# Varying a minibinder against a rhodanese-like domain

The target is a rhodanese-like domain-containing protein from Myxococcota: MRSSSPRVPRRAFVAGALSVALAACKKGDDTATEASIGPLLAPSALAARVDDIKGGKVAVLYVGPDALFGRGHVPGARNVGAVDSEGGRRALSEELAAIPAETDIVLYCGCCPVRSCPNIRPASAALRKLGRANAHVLDLPTRFSTDWSDKGYPVERS

The starting design is a 64-residue minibinder: SERRRRLYRRLFRLLREAARRGDDGMIDALEDALFEYQDDGGDDADFHRFLRRVDRIERRRRAA

This is the structural model for those sequences.
Amino acid sequence: MRSSSPRVPRRAFVAGALSVALAACKKGDDTATEASIGPLLAPSALAARVDDIKGGKVAVLYVGPDALFGRGHVPGARNVGAVDSEGGRRALSEELAAIPAETDIVLYCGCCPVRSCPNIRPASAALRKLGRANAHVLDLPTRFSTDWSDKGYPVERS
Amino acid sequence: SERRRRLYRRLFRLLREAARRGDDGMIDALEDALFEYQDDGGDDADFHRFLRRVDRIERRRRAA
Repeated sequence: MRSSSPRVPRRAFVAGALSVALAACKKGDDTATEASIGPLLAPSALAARVDDIKGGKVAVLYVGPDALFGRGHVPGARNVGAVDSEGGRRALSEELAAIPAETDIVLYCGCCPVRSCPNIRPASAALRKLGRANAHVLDLPTRFSTDWSDKGYPVERS
Repeated sequence: SERRRRLYRRLFRLLREAARRGDDGMIDALEDALFEYQDDGGDDADFHRFLRRVDRIERRRRAA
């Protein structure tokens, strides 16, 4: 009954995954960084789904500085705070308990280039441990204002 | 870099404390300093200037 699937060579998966990670072509300390934050989502792609955020099909989790959240954020984003402590990881777990397993998760920081935010990697790791390994990270190369607000995408303030 | 991430963690702490006090002036100053750093490229050449500006903002808050 299950005889055809076991033939898939494990060496091919490992080789393919390693090649992709090594082929990033980025120099310095960012190659491991990109692998650790998970798949990226373009701002235009998330902006096209704002109705899905409001309707609950997409959950956007903000892990940037609390003080900047109210000054502008993705519509419907949830301010979950830093995830680099036990308390922060517990708070994320509590937020996820209210989010259906089938809901798409998008994580973002907003303060800074996505790869420079100190909160993204801990939050991504926590999401993987909590069963949300397919969550995306919003790719803000500079910051929220430059890569979202100034592009004319919808902004919520609180 | 680890040095840059440490500065961002410090910035997050300063922003959190300013928000708890309702100190919008300090939040504005920190945000302006951050945006200037990022608009200048956000690299190591600008890092020490950014750090000094953050230090100055923090000192002024304590004096007030």

Binder helix 1 lies against a largely nonpolar target patch around Pro65, Leu68, Cys111 and Pro118. Helix 2 forms salt bridges with the target's Arg71 and Arg143. All structures and binding outcomes here are computed, not measured.

## R5L+Y8R+D28M

Binder Arg5 sits near the like-charged target Arg121, Tyr8 packs against target Cys111, Cys112, Ser116 and Pro118, and Asp28 pairs with target Arg71. Relative to the starting design, this mutant probably binds far worse. No reliable pose emerges, perhaps because an aromatic contact and a salt bridge go together.

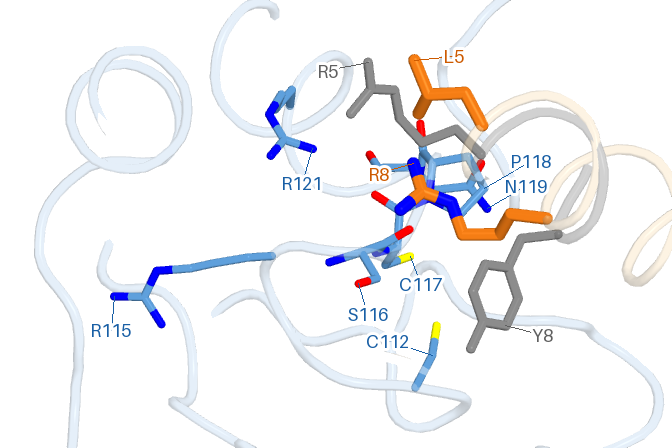
Y8R and R5L overlaid on the earlier pose near target Ser116, Pro118 and Arg121, with old side chains gray, new ones orange and target residues blue. Here and below, any dashes link polar atoms that lie close in one sampled model; the text counts only contacts that most of the models share.

## L15N+I27T

Binder Leu15 rests on target Pro65, Ala67 and Leu68, and Ile27 on target Ala67 and Arg71. Versus the starting design, this mutant is probably a much weaker binder. Its placement is uncertain; polar side chains may suit this greasy patch poorly.

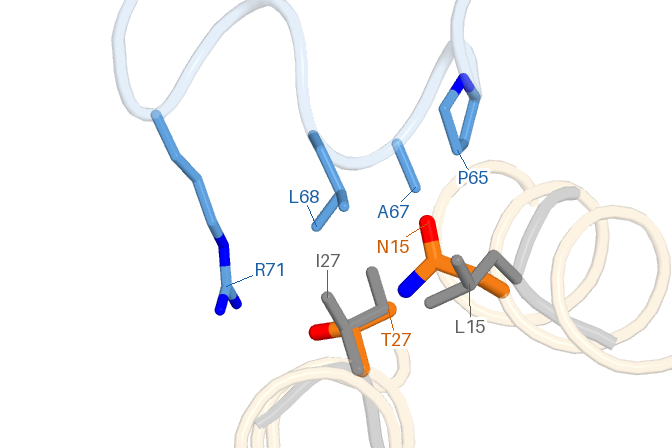
L15N and I27T overlaid on the earlier pose beside target Pro65, Ala67, Leu68 and Arg71.

## F12L+D24Q+L34K

Binder Phe12 nestles among target Pro65, Cys109, Cys111, Cys117, Pro118 and Asn119, while Asp24 grazes target Arg71 and Leu34 grazes target Cys111. When these mutations are introduced, the predicted complex is far weaker. No dependable pose is found, and the well-packed ring is the likeliest loss.

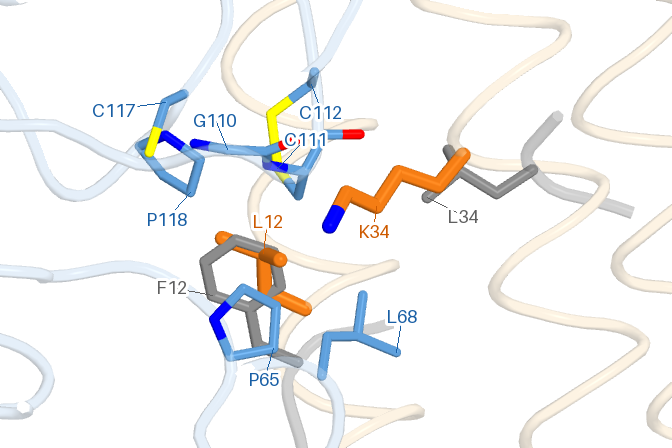
F12L and L34K overlaid on the earlier pose near target Pro65, Cys111 and Pro118.

## F12L+F35M

Binder Phe12 again becomes leucine, and Phe35, which lies against target Arg143, becomes methionine. Predicted binding moves downward. The pose shifts, with Met35 on target Thr142 and Arg143 and Leu12 reaching only target Pro65. New salt bridges from binder Asp24 and Asp32 apparently cannot offset the lost helix 1 packing.

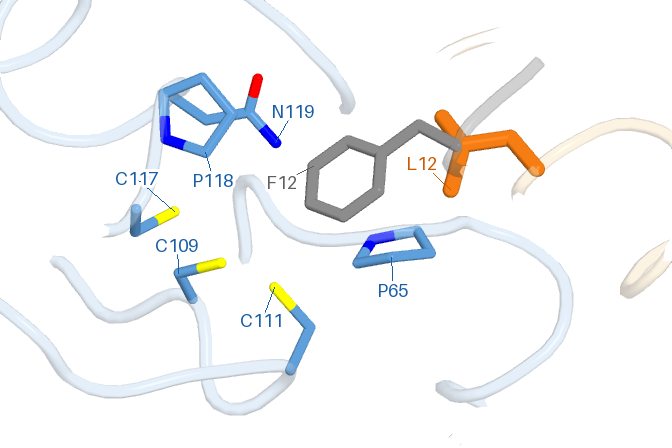
F12L among target Pro65, Cys109, Cys111 and Pro118.

## D28W

Binder Asp28 forms a salt bridge with target Arg71. Where tryptophan replaces it, predicted affinity drops steeply. No credible pose remains. With methionine also present in a much weaker mutant, this position seems to need its negative charge.

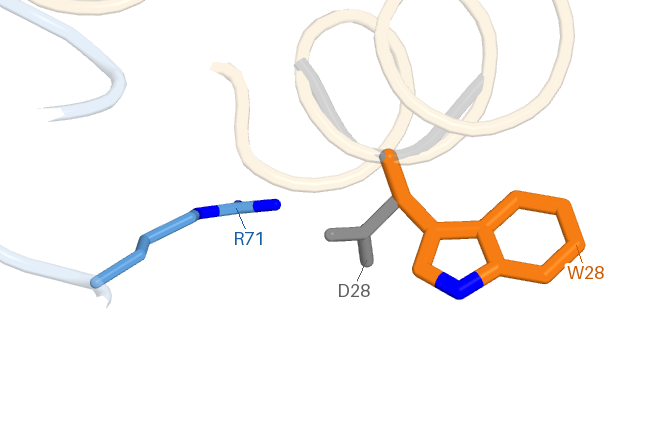
D28W overlaid on the earlier pose beside target Arg71.

## L34V

Binder Leu34, on helix 2, only brushes target Cys111. The mutant is predicted to outperform the starting design and becomes the best design so far. Val34 makes no consistent target contact, so the contacts leave this gain unexplained.

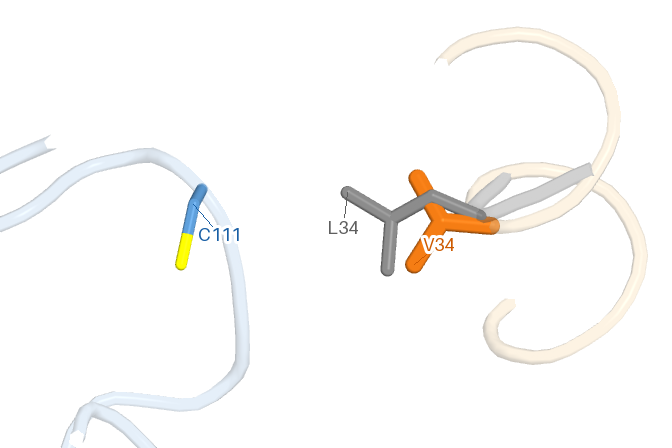
L34V near target Cys111.

## L15S+D24A+D39G

Binder Leu15 packs against target Pro65 and Leu68, Asp24 skims target Arg71, and Asp39 pairs with target Arg143. Relative to the best design so far, this mutant probably binds far worse. In a shifted pose, Ser15 hydrogen bonds to the target backbone at Asp66 and Ala67 but leaves Leu68. Ala24 has no stable contact and Gly39 loses the salt bridge. Binder Phe35 also loses its packing and Gln38 its backbone bond, so the damage is probably spread widely.

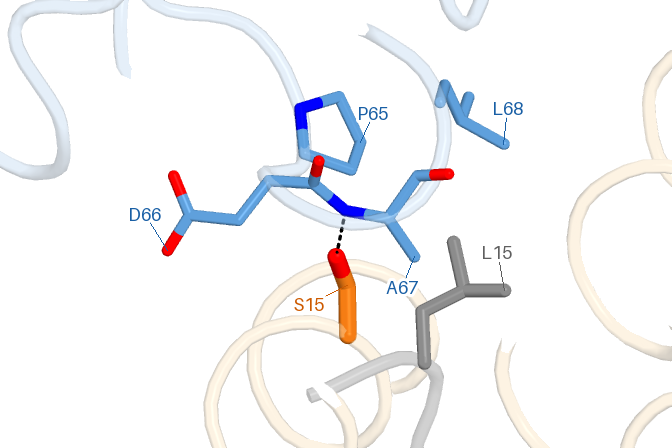
L15S beside target Pro65, Asp66, Ala67 and Leu68.

## L15W+I27L

Binder Leu15 covers target Pro65 and Leu68, and Ile27 leans on target Arg71. Versus the best design so far, this mutant is probably the weaker binder. Trp15 keeps the same partners, while Leu27 only grazes target Ala67 and Arg71. Shape may matter here as well as nonpolar character.

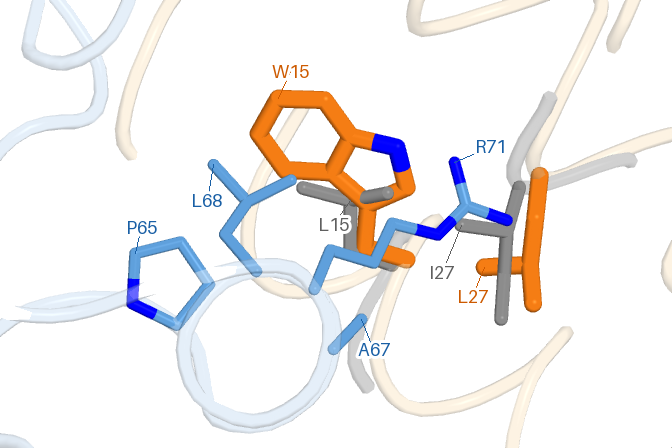
L15W and I27L against target Pro65, Ala67, Leu68 and Arg71.

## F12V+A19M

Binder Phe12 fills the hollow between target Pro65, Cys111 and Pro118, while Ala19 lightly touches target Ala67. With both mutations, the modelled complex is much weaker. The pose is unreliable; valine may be too short to replace the ring, though Met19 could contribute.

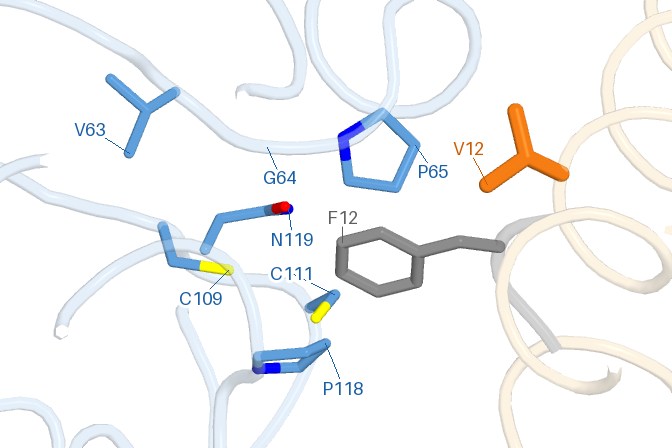
F12V near target Pro65, Cys109, Cys111 and Pro118.

## R5L+F12E+I27Y

Binder Arg5 contacts target Ser116 near Arg121, Phe12 occupies its hollow, and Ile27 meets target Arg71. Predicted binding heads sharply downward. No trustworthy pose results. Burying glutamate among prolines and cysteines is a plausible cost, although it is not tested alone.

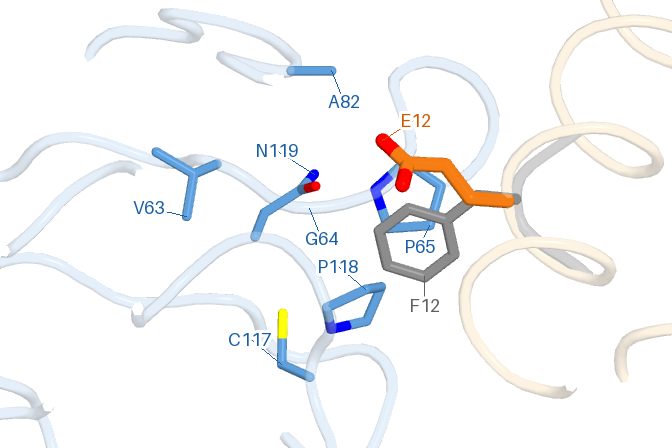
F12E overlaid on the earlier pose near target Pro65, Pro118 and Asn119.

## I27F+F35S

Binder Ile27 and Phe35 pack against target Arg71 and Arg143, respectively. Where both are replaced, predicted affinity slips. Phe27 spreads across target Ala67, Leu68 and Arg71, but Ser35 scarcely reaches target Arg143. That loss may outweigh the added packing.

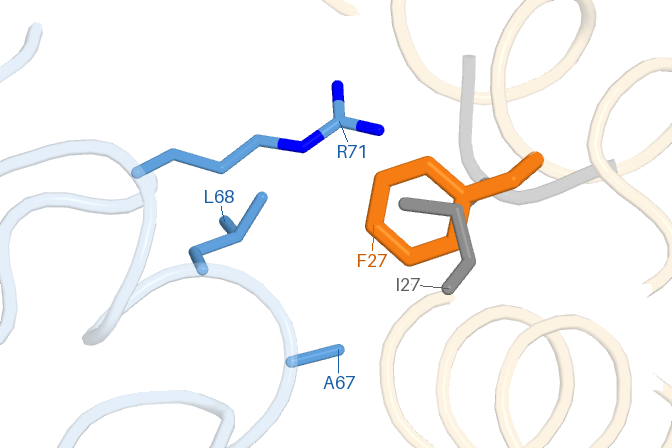
I27F against target Ala67, Leu68 and Arg71.

## F12H+I27V+F35N

These mutations replace binder Phe12 in the target's hollow, Ile27 beside target Arg71 and Phe35 against target Arg143. The mutant is predicted to outperform the best design so far, and takes its place. His12 keeps a flat ring against target Pro65, Cys111 and Pro118, and Val27 packs on target Ala67 and Arg71. Asn35 stays against target Arg143 and adds a hydrogen bond through the backbone. Retained packing plus this bond may explain the gain, but no single mutation can be credited.

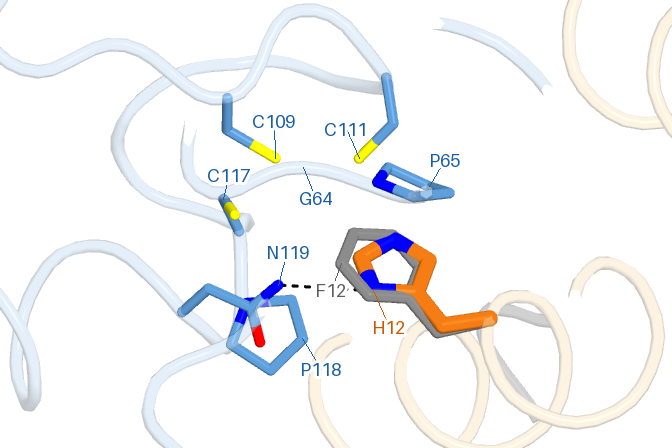
F12H among target Pro65, Cys111, Pro118 and Asn119.

## A19Q

Binder Ala19, on helix 1, just touches target Ala67. Relative to the best design so far, A19Q probably binds about the same and is not kept. Gln19 packs against target Asp66 and Ala67 and hydrogen bonds to Asp66, a bond that may merely replace one with water.

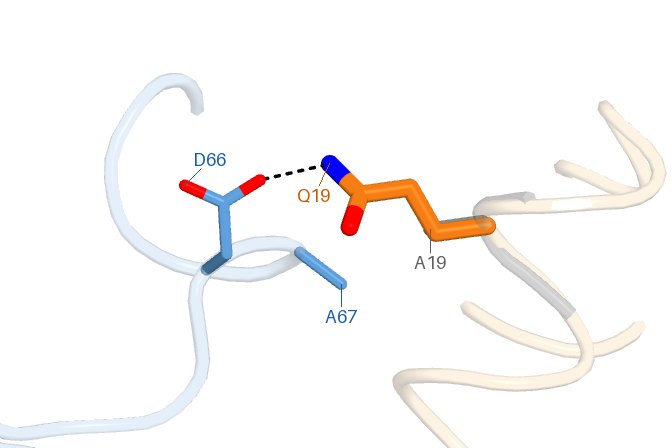
A19Q beside target Asp66 and Ala67, with the old binder overlaid on the new pose.

## H12A+E31G+Q38M

Binder His12 sits in the hollow, and Glu31 packs on target Leu68 while pairing with Arg71. Binder Gln38 hydrogen bonds to target Arg143 and the Cys111 backbone. Versus the best design so far, this mutant is probably a far weaker binder. It has no convincing pose, plausibly because ring, charge and hydrogen bonds disappear at once.

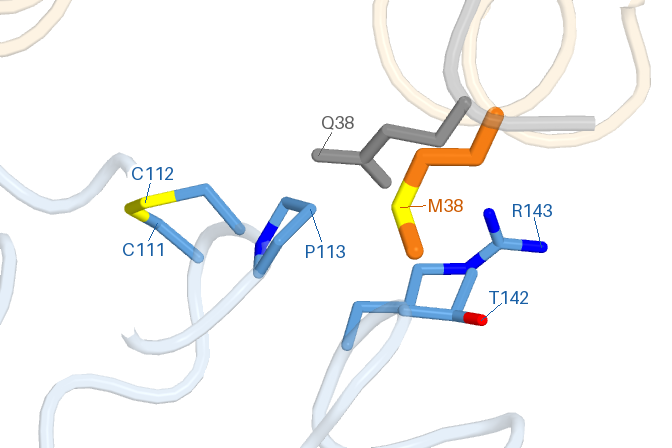
Q38M overlaid on the earlier pose near target Cys111, Pro113 and Arg143.

## R5Q+D24L

Binder Arg5 packs against target Ser116 and Pro118 near Arg121, and Asp24 grazes target Arg71. When both are changed, the predicted complex is about as tight, and neither mutation is kept. Gln5 hydrogen bonds to the target backbone at Arg115 and Ser116, while Leu24 remains peripheral. Relief from charge repulsion may be offset by Gln5 leaving target Pro118.

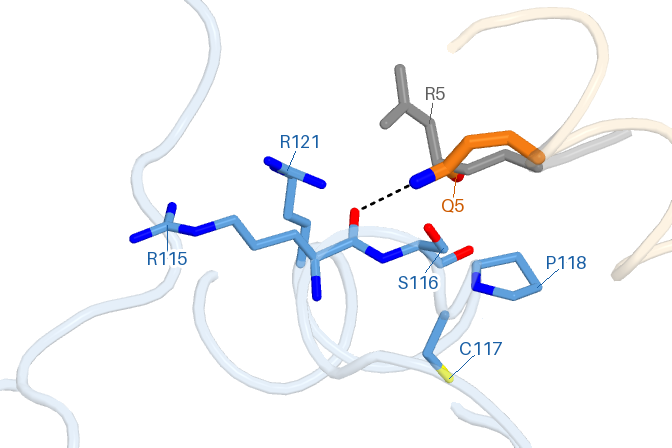
R5Q near target Arg115, Ser116, Pro118 and Arg121.

## V27Q

Binder Val27 rests against target Ala67 and Arg71. Predicted binding turns steeply downward. Gln27 hardly reaches either residue, and farther along helix 2, Asn35 loses its backbone bond to target Arg143 and Gln38 leaves target Pro113. A compact nonpolar side chain here may help seat the whole helix.

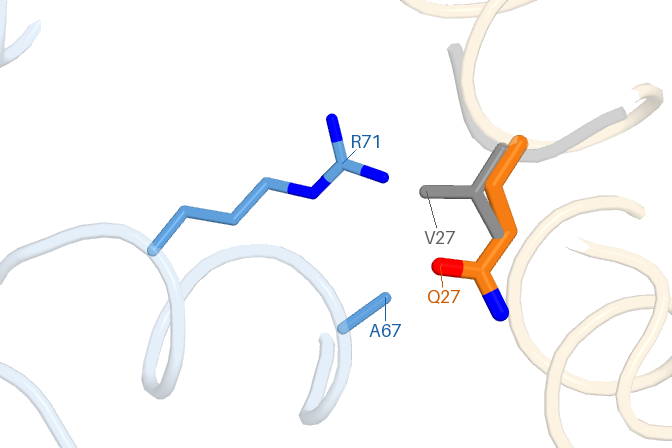
V27Q beside target Ala67 and Arg71.

## R5I+V34K

Binder Arg5 lies on target Ser116 and Pro118, close to Arg121, while Val34 has no lasting target contact. Where these mutations are made, predicted affinity climbs, and both are carried forward. Ile5 keeps the packing without the repulsion. Lys34 packs against target Cys111 and hydrogen bonds to its backbone, despite the positive target Arg143 nearby. Either could drive the gain. Lys34 also appears in the much weaker F12L+D24Q+L34K, so its companions evidently matter.

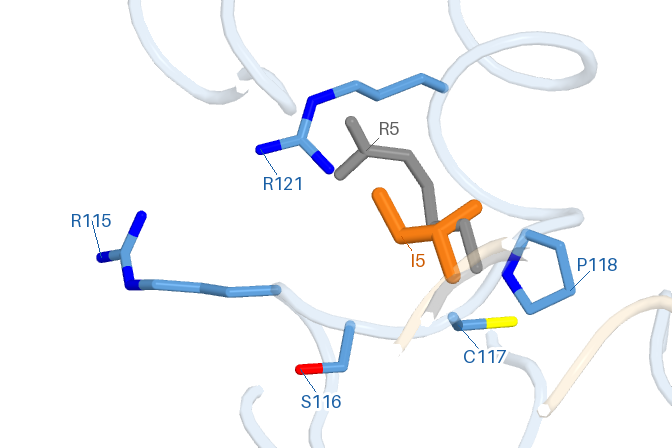
R5I near target Ser116, Pro118 and Arg121.

## L15D+E31M

Binder Leu15 contacts target Pro65 and Leu68, and Glu31 contacts target Leu68 and pairs with Arg71. The mutant is predicted to underperform the best design so far. Asp15 makes no sustained contact, while Met31 keeps packing but cannot form the salt bridge. Binder Ala19 and Val27 also leave target Ala67, suggesting that the surrounding interface loosens.

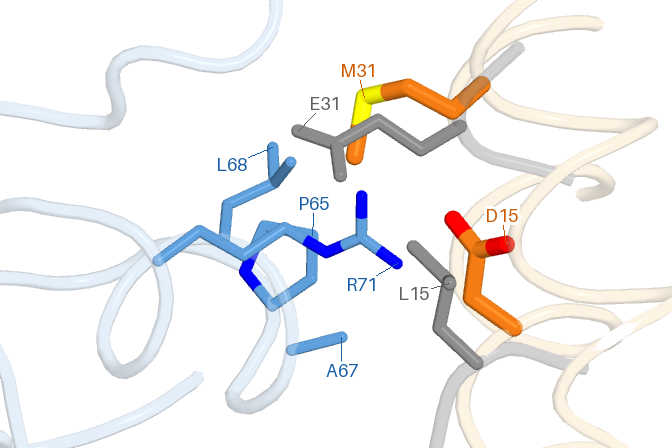
E31M and L15D near target Pro65, Ala67, Leu68 and Arg71.

## The resulting design

The best design overall carries R5I+F12H+I27V+L34K+F35N: SERRIRLYRRLHRLLREAARRGDDGMVDALEDAKNEYQDDGGDDADFHRFLRRVDRIERRRRAA

It is predicted to bind far better than the starting design, with a confidently modelled interface.

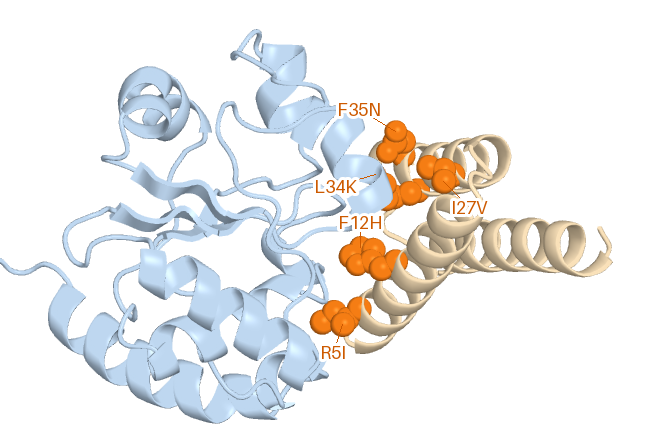
The whole final complex, with the target pale blue, the binder pale orange and side chains that differ from the start as orange spheres.

## What this target wants

On binder helix 1, the predictions favor a flat ring at position 12, between target Pro65, Cys111 and Pro118. Histidine serves in the final design, where it also hydrogen bonds to target Asn119. Tyr8 and Leu15 pack on either side, and Ile5 meets target Pro118 without bringing a charge near Arg121.

On helix 2, they favor compact, nonpolar Val27 against target Ala67, acidic Asp28 and Glu31 facing target Arg71, and Asp39 facing target Arg143. Lys34, Asn35 and Gln38 supply hydrogen bonds to the target's Cys111 backbone and Arg143.

The predictions discourage losing the ring at binder position 12, replacing Leu15, making position 27 polar or removing the salt bridges. The evidence is most direct for Val27 and Asp28, each changed alone; much of the rest is inferred from combined mutations. Extra contacts at the edge, as with Gln19, bring no predicted gain.